# Mutating a minibinder against a Hyphomicrobiales alkylhydroperoxidase

Target, alkylhydroperoxidase from Hyphomicrobiales: MYADDYDVTIKDIQSTMGGVPSFVKQFPKAGLPGAWAEVKAIELSDKTALPPKVKSLISLAVAAQIPCNYCIWSDTRDAKRAGATEEEIQEAVAMSALTRHWSTIFNGMQVDFATFKKEMGGQ

Starting minibinder: SNMTPEEAARKKRRLIAAADEVDDDPGGPDAARLRREIRRLIRELDAYHGTNSLRLRYAAYMQ

Backbone model:
């Protein structure tokens, strides 16, 4: 039963990615069909609310924080293929850095959250 | 589509390679031919998968 699901998944990965990368074969067999289904439904799907360029730039911003060099390489390539400019890619990374900067400041200075919400919302 | 998964894989590898070749030399003598090939491969693969996924994910080549 899951052998059939696994085999179907491998063939689908093969046709979708152009081959089956070795890291896929290192993935636990029981979990692979579910993991691949999520990639298809969210990352690869044309039915999501977000278009591919936006999804790739979001993923890039997250990857820069982790950091994940596999993800950064892949997300940058995907973003460019989806039409992102070099400037847009730089700005996605800059937004990641800005969020990190202010997170460090707010938490480090122990900014009162209720006061923050009032002052930022009341302006 | 009557394409096998192996044929789809080959076409996907070709799509990736053609896109990389265009990216390396966008104004080169082969660029127009390569872009036509890329668009054809996108149509074939999207038909095989029953999606518009590659058309959107490779929007840079769909001009």
């Amino acid at each position: 039963m899951y052998a059939d699901d696994y085999d179907v998944t491998i063939k689908d990965i093969q046709s979708t990615m152009g081959g089956v990368p070795s890291f896929v074969k290192q993935f636990p067999k029981a979990g692979l069909p579910g993991a691949w289904a999520e990639v298809k439904a969210i990352e690869l799907s044309d039915k999501t609310a977000l278009p591919p360029k936006v999804k790739s730039l979001i993923s890039l911003a997250v990857a820069a924080q982790i950091p994940c060099n596999y993800c950064i390489w892949s997300d940058t390539r995907d973003a460019k293929r989806a039409g992102a400019t070099e400037e847009e890619i730089q700005e996605a990374v800059a937004m990641s850095a800005l969020t990190r900067h202010w997170s460090t400041i707010f938490n480090g200075m122990q900014v009162d959250f209720a006061t923050f919400k009032k002052e930022m919302g009341g302006q | 589509s009557n394409m096998t998964p192996e044929e789809a894989a080959r076409k996907k590898r070709r799509l990736i390679a053609a896109a990389d070749e265009v990216d390396d030399d966008p104004g080169g003598p082969d660029a127009a031919r390569l872009r036509r090939e890329i668009r054809r491969l996108i149509r074939e693969l999207d038909a095989y998968h029953g999606t518009n996924s590659l058309r959107l994910r490779y929007a840079a080549y769909m001009q």

All structures and binding effects described here were predicted by computation, and none was measured.

Round 1. The binder carrying A9M/N52T was predicted to bind more weakly than the starting design, which remained the parent sequence. In the parent, A9 on the binder's first helix rested against target Q14 and G18, while N52 on its third helix lay against target D46 and made a backbone hydrogen bond to it. The mutant could not be placed reliably on the target, so its contacts were unknown and the loss could not be assigned to either mutation.

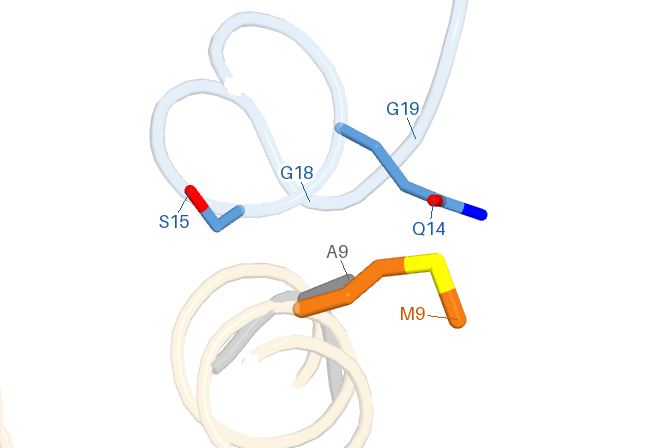
A9M near target Q14, S15, G18 and G19, with the old side chain in gray, the new one in orange and target residues in blue. Only one of the repeated predictions is pictured each time, with dashes for its possible hydrogen bonds; the text goes by what most predictions agree on, which may be fewer bonds.

Round 2. N52D/R57E also weakened predicted binding and was dropped. The binder's R57 had packed against target L44 and P52, and its backbone had hydrogen-bonded to that of target A82. No trustworthy model of the new complex emerged. Both mutations made the binder more negative, and one put a carboxylate where N52 had met the acidic target D46, so charge repulsion was a plausible cause.

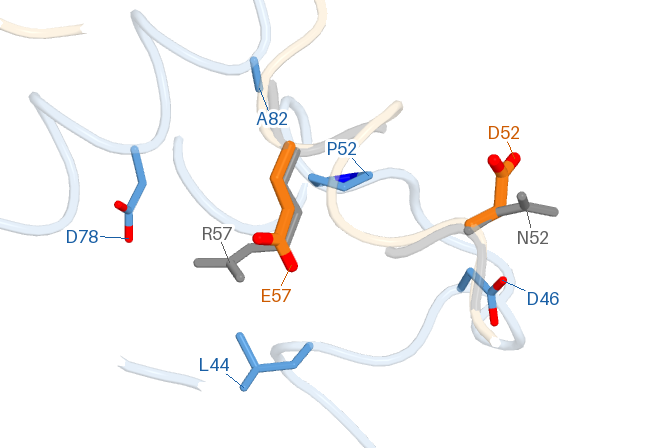
N52D and R57E with target L44, D46, P52, D78 and A82.

Round 3. With A9E/R13Q, the binder was predicted to bind more weakly, and the parent sequence stood. Binder R13 had lain against target G18 and hydrogen-bonded to its backbone. In the mutant, E9, Q13 and K12 all hydrogen-bonded to target S15, and binder I16 settled against target M17 and G18. Binder A8 lost its contact with S15, and K12 left target T16 and M17. The first helix appeared to have slid along the target into a less favorable position.

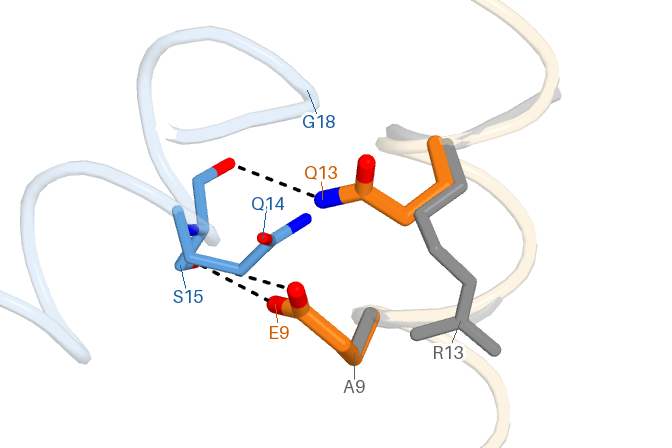
A9E and R13Q with target Q14, S15 and G18, the old binder overlaid on the new pose.

Round 4. The single mutation A9N gave a binder predicted to bind more weakly, and it was not kept. Asparagine put a short polar amide where alanine's methyl group had met target Q14 and G18. It also favors helices less than alanine does, which may have contributed, but the modelled complex was too uncertain to show a cause.

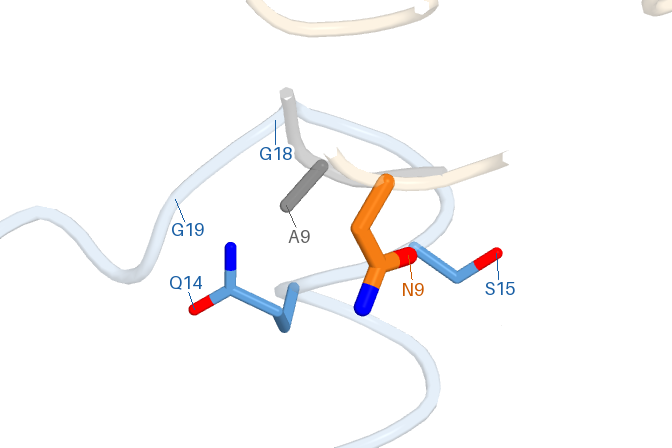
A9N beside target Q14, S15, G18 and G19.

Round 5. R57I on its own was predicted to weaken binding and was set aside. Isoleucine kept the packing on target L44 and P52 and the backbone hydrogen bond with target A82, and binder S53 even gained a hydrogen bond to the backbone of target D46. These contacts did not explain the loss. Arginine may have supplied something beyond nonpolar packing, such as its reach or its charge.

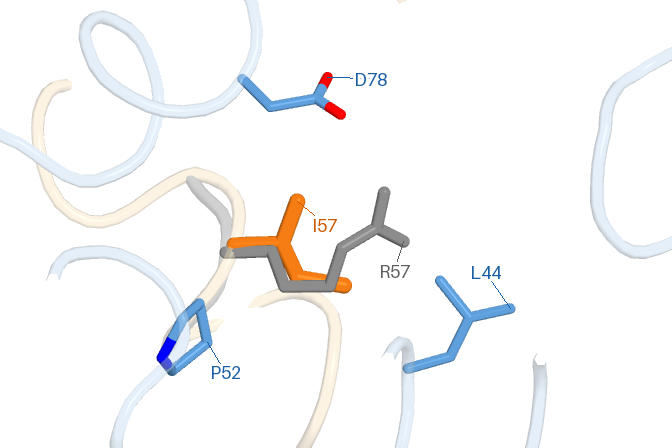
R57I among target L44, P52 and D78.

Round 6. Weaker binding was predicted for A9P/D20Q, so the parent sequence was unchanged. Binder D20 had formed salt bridges with target R77 and R81, which neutral glutamine could not reproduce. Proline at position 9 lacked the backbone NH needed to continue the helix's hydrogen bonding. Either change could have hurt, and the mutant had no dependable placement from which to judge.

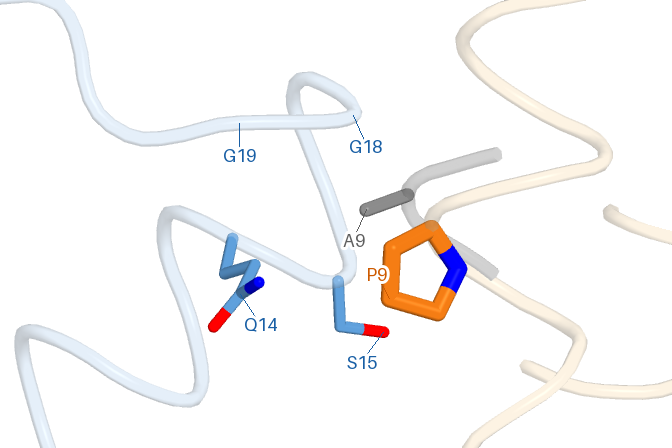
A9P next to target Q14, S15, G18 and G19.

Round 7. The Y48L/T51K mutant was predicted to bind more weakly and was discarded. Y48, on the binder's second helix, had packed against target S15, while T51 in the following loop only grazed target D46. A lysine near that aspartate might have seemed attractive, but it came together with the loss of tyrosine's broad ring. How the mutant sat on the target remained unresolved.

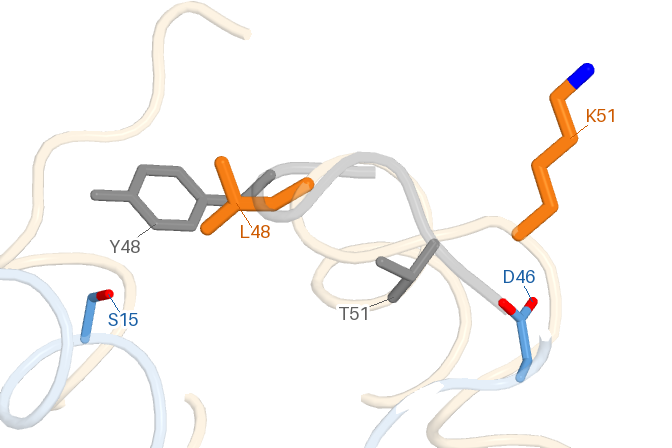
Y48L and T51K with target S15 and D46.

Round 8. K12M/L56I was predicted to bind more tightly and became the parent sequence. Binder K12 had hydrogen-bonded to the backbone of target T16 and packed against target M17 and G18. Methionine gave up that bond and packed against T16 as well as M17 and G18. On the third helix, I56 touched target D46 and P52 just as leucine had. An uncharged, flexible chain may have suited the surface around M17 better than lysine, although neither mutation was tested alone.

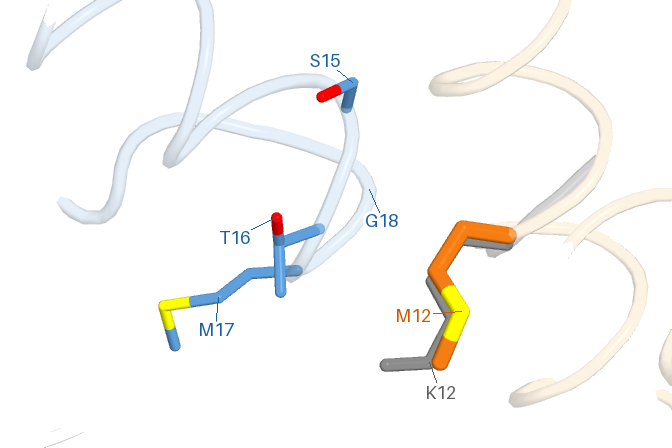
K12M with target S15, T16, M17 and G18.

Round 9. For N52A/R57K, predicted binding was much weaker, and neither mutation was carried forward. Alanine removed the binder's amide side chain next to target D46. Lysine kept a positive charge at the position facing target L44 and P52, but lacked arginine's flat guanidinium group. With no credible bound arrangement to inspect, the two effects could not be separated.

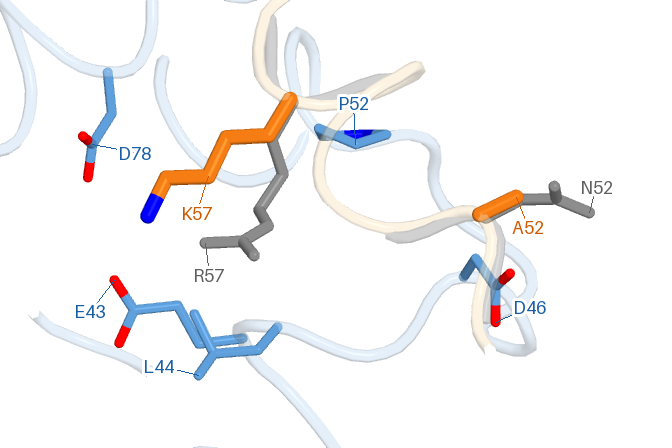
N52A and R57K with target E43, L44, D46, P52 and D78.

Round 10. P5V tightened predicted binding and joined the parent sequence. Near the start of the binder's first helix, proline had made only glancing contact with target S15, whereas valine packed against target K11 and Q14. Both of those residues have nonpolar methylene groups beneath their polar tips, and valine probably gained by covering them. As a lone mutation, it could be credited with the improvement.

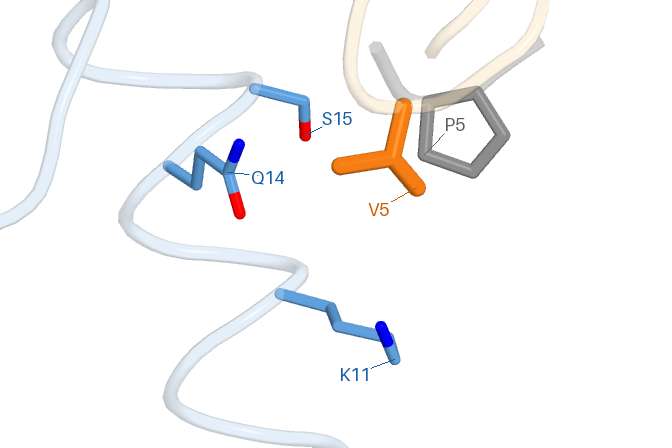
P5V with target K11, Q14 and S15.

Round 11. A9E, now alone, was predicted to bind about as tightly as the parent sequence, and alanine was retained. Glutamate kept the packing on target Q14 and G18, reached target G19 and hydrogen-bonded to Q14, while binder R13 stopped packing against G18. The gains and the loss may have cancelled. This showed that position 9 could accept a larger residue, and it cast suspicion on R13Q in round 3, though the parent had changed since then.

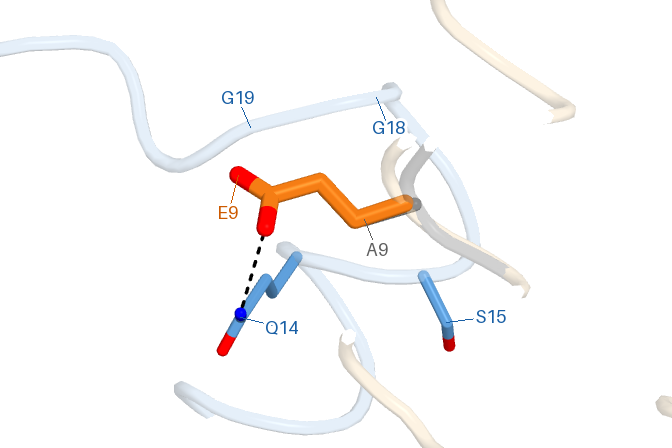
A9E with target Q14, S15, G18 and G19.

Round 12. A binder with S53L/A59L was predicted to bind far more weakly and was rejected. On the third helix, S53 had hydrogen-bonded to the backbone of target L44. A59 had packed against target A82 and made a backbone-to-backbone hydrogen bond with target R81. Leucine added bulk at both sites and removed serine's hydroxyl, so crowding or a lost hydrogen bond could have been responsible. The mutant's position was too uncertain to tell.

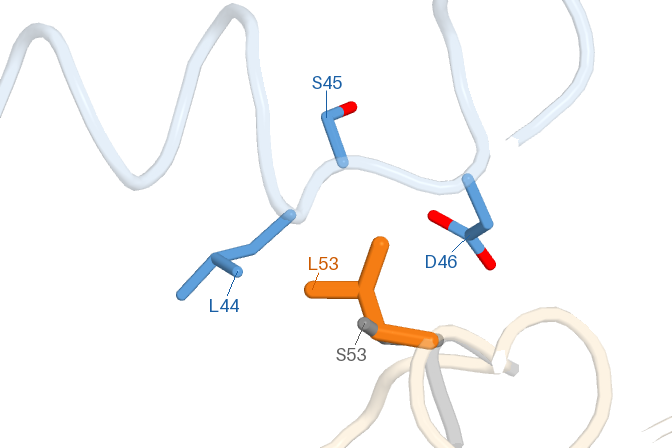
S53L with target L44, S45 and D46, the variant overlaid on the earlier design's pose.

Round 13. Tighter binding was predicted for I16Q/A59E, and both mutations entered the parent sequence. Binder I16 had only brushed target M17 and R81, but glutamine hydrogen-bonded to the backbone of M17. E59 kept alanine's backbone bond with target R81 and its packing on target A82. The new hydrogen bond was the most visible gain. A negative charge near R81 might also have helped, though no salt bridge from E59 appeared and the pair was never separated.

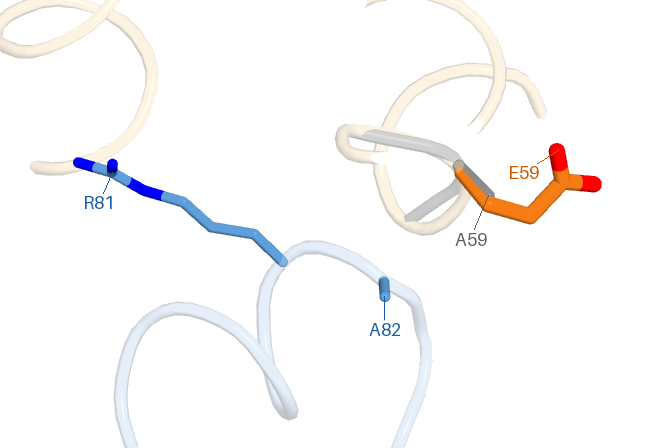
A59E beside target R81 and A82.

Round 14. A19Y/H49L was predicted to bind much more weakly, leaving the parent sequence as it was. Binder A19 had been at the very edge of contact with target R81, and H49 on the second helix had packed against target S15 and T16. Tyrosine may have been too large for the first site, or leucine a poor substitute for histidine against small polar residues. No convincing model of the complex was available to test either idea.

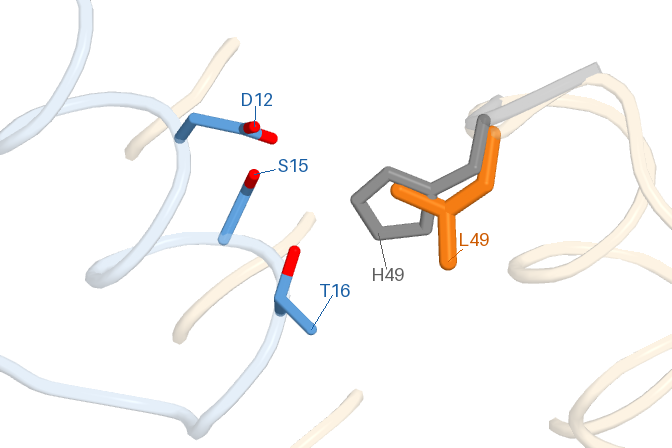
H49L near target D12, S15 and T16.

Round 15. Predicted binding fell sharply with R57K/E59Y, and the pair was not adopted. K57 still packed against target L44 and P52, Y59 still packed against target A82, and the backbone hydrogen bonds with target A82 and R81 survived. The contacts therefore offered no explanation. R57K had also been part of the large loss in round 9, which suggested that positive charge alone could not replace arginine, although it had a partner mutation both times.

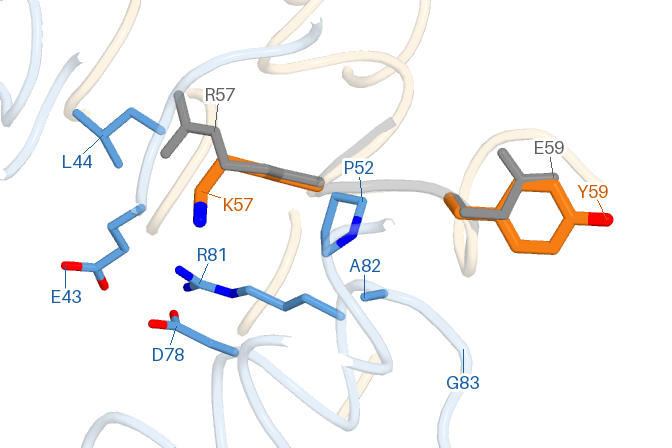
R57K and E59Y with target E43, L44, P52, D78, R81, A82 and G83.

Round 16. The Q16T/R57L binder was predicted to bind far more weakly, and the parent sequence was kept. Threonine, shorter than glutamine, lost the hydrogen bond to the backbone of target M17 and only skimmed target R81. L57 preserved arginine's contacts with target L44, P52 and A82. The lost bond probably mattered, but round 5 had shown that position 57 could be costly to change even with its contacts intact.

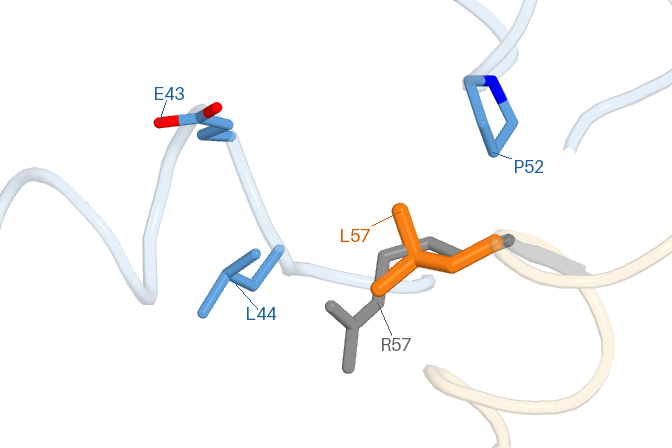
R57L with target E43, L44 and P52.

The best design overall was the parent sequence established in round 13, carrying P5V/K12M/I16Q/L56I/A59E. It was predicted to bind far more tightly than the starting design, and its interface was modelled with confidence.

Final minibinder: SNMTVEEAARKMRRLQAAADEVDDDPGGPDAARLRREIRRLIRELDAYHGTNSLRIRYEAYMQ

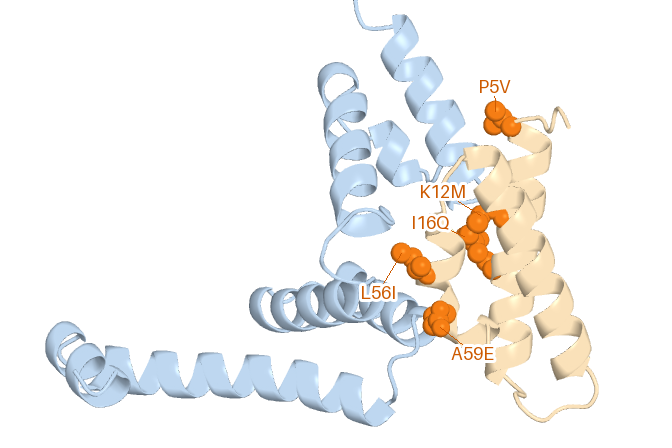
The whole final complex, with the target in pale blue, the binder in pale orange and the side chains that differ from the start as orange spheres.

Along target K11 to G18, the predictions favored close packing combined with hydrogen bonds to the target's backbone. On the binder's first helix, that meant valine at position 5 against target K11 and Q14, methionine at 12 against M17 and G18, arginine at 13 bonding to G18, and glutamine at 16 bonding to M17. Of these, only valine's benefit was isolated. Position 9 accepted alanine or glutamate, while asparagine and the pairs containing methionine or proline fared worse. Binder A8, Y48 and H49 covered target S15, and pairs that replaced either aromatic residue with leucine were disfavored.

Around target L44, D46, P52, R81 and A82, the predictions favored keeping the binder's polar residues: N52 at D46, S53 at the L44 backbone, and the acidic D20 paired with R81. Each was changed only alongside another mutation, so its individual weight remained uncertain. Leucine or isoleucine at binder position 56 packed against target D46 and P52. Binder residues 57 to 61 ran along target R81 and A82, attached partly through backbone hydrogen bonds, with alanine or glutamate at 59 and tyrosines at 58 and 61. The changes to avoid, on these predictions, were bulky hydrophobic residues at 53 or 59, which appeared only in much weaker pairs, and above all the replacement of R57. Every variant without that arginine was predicted to bind more weakly, even when its contacts looked the same.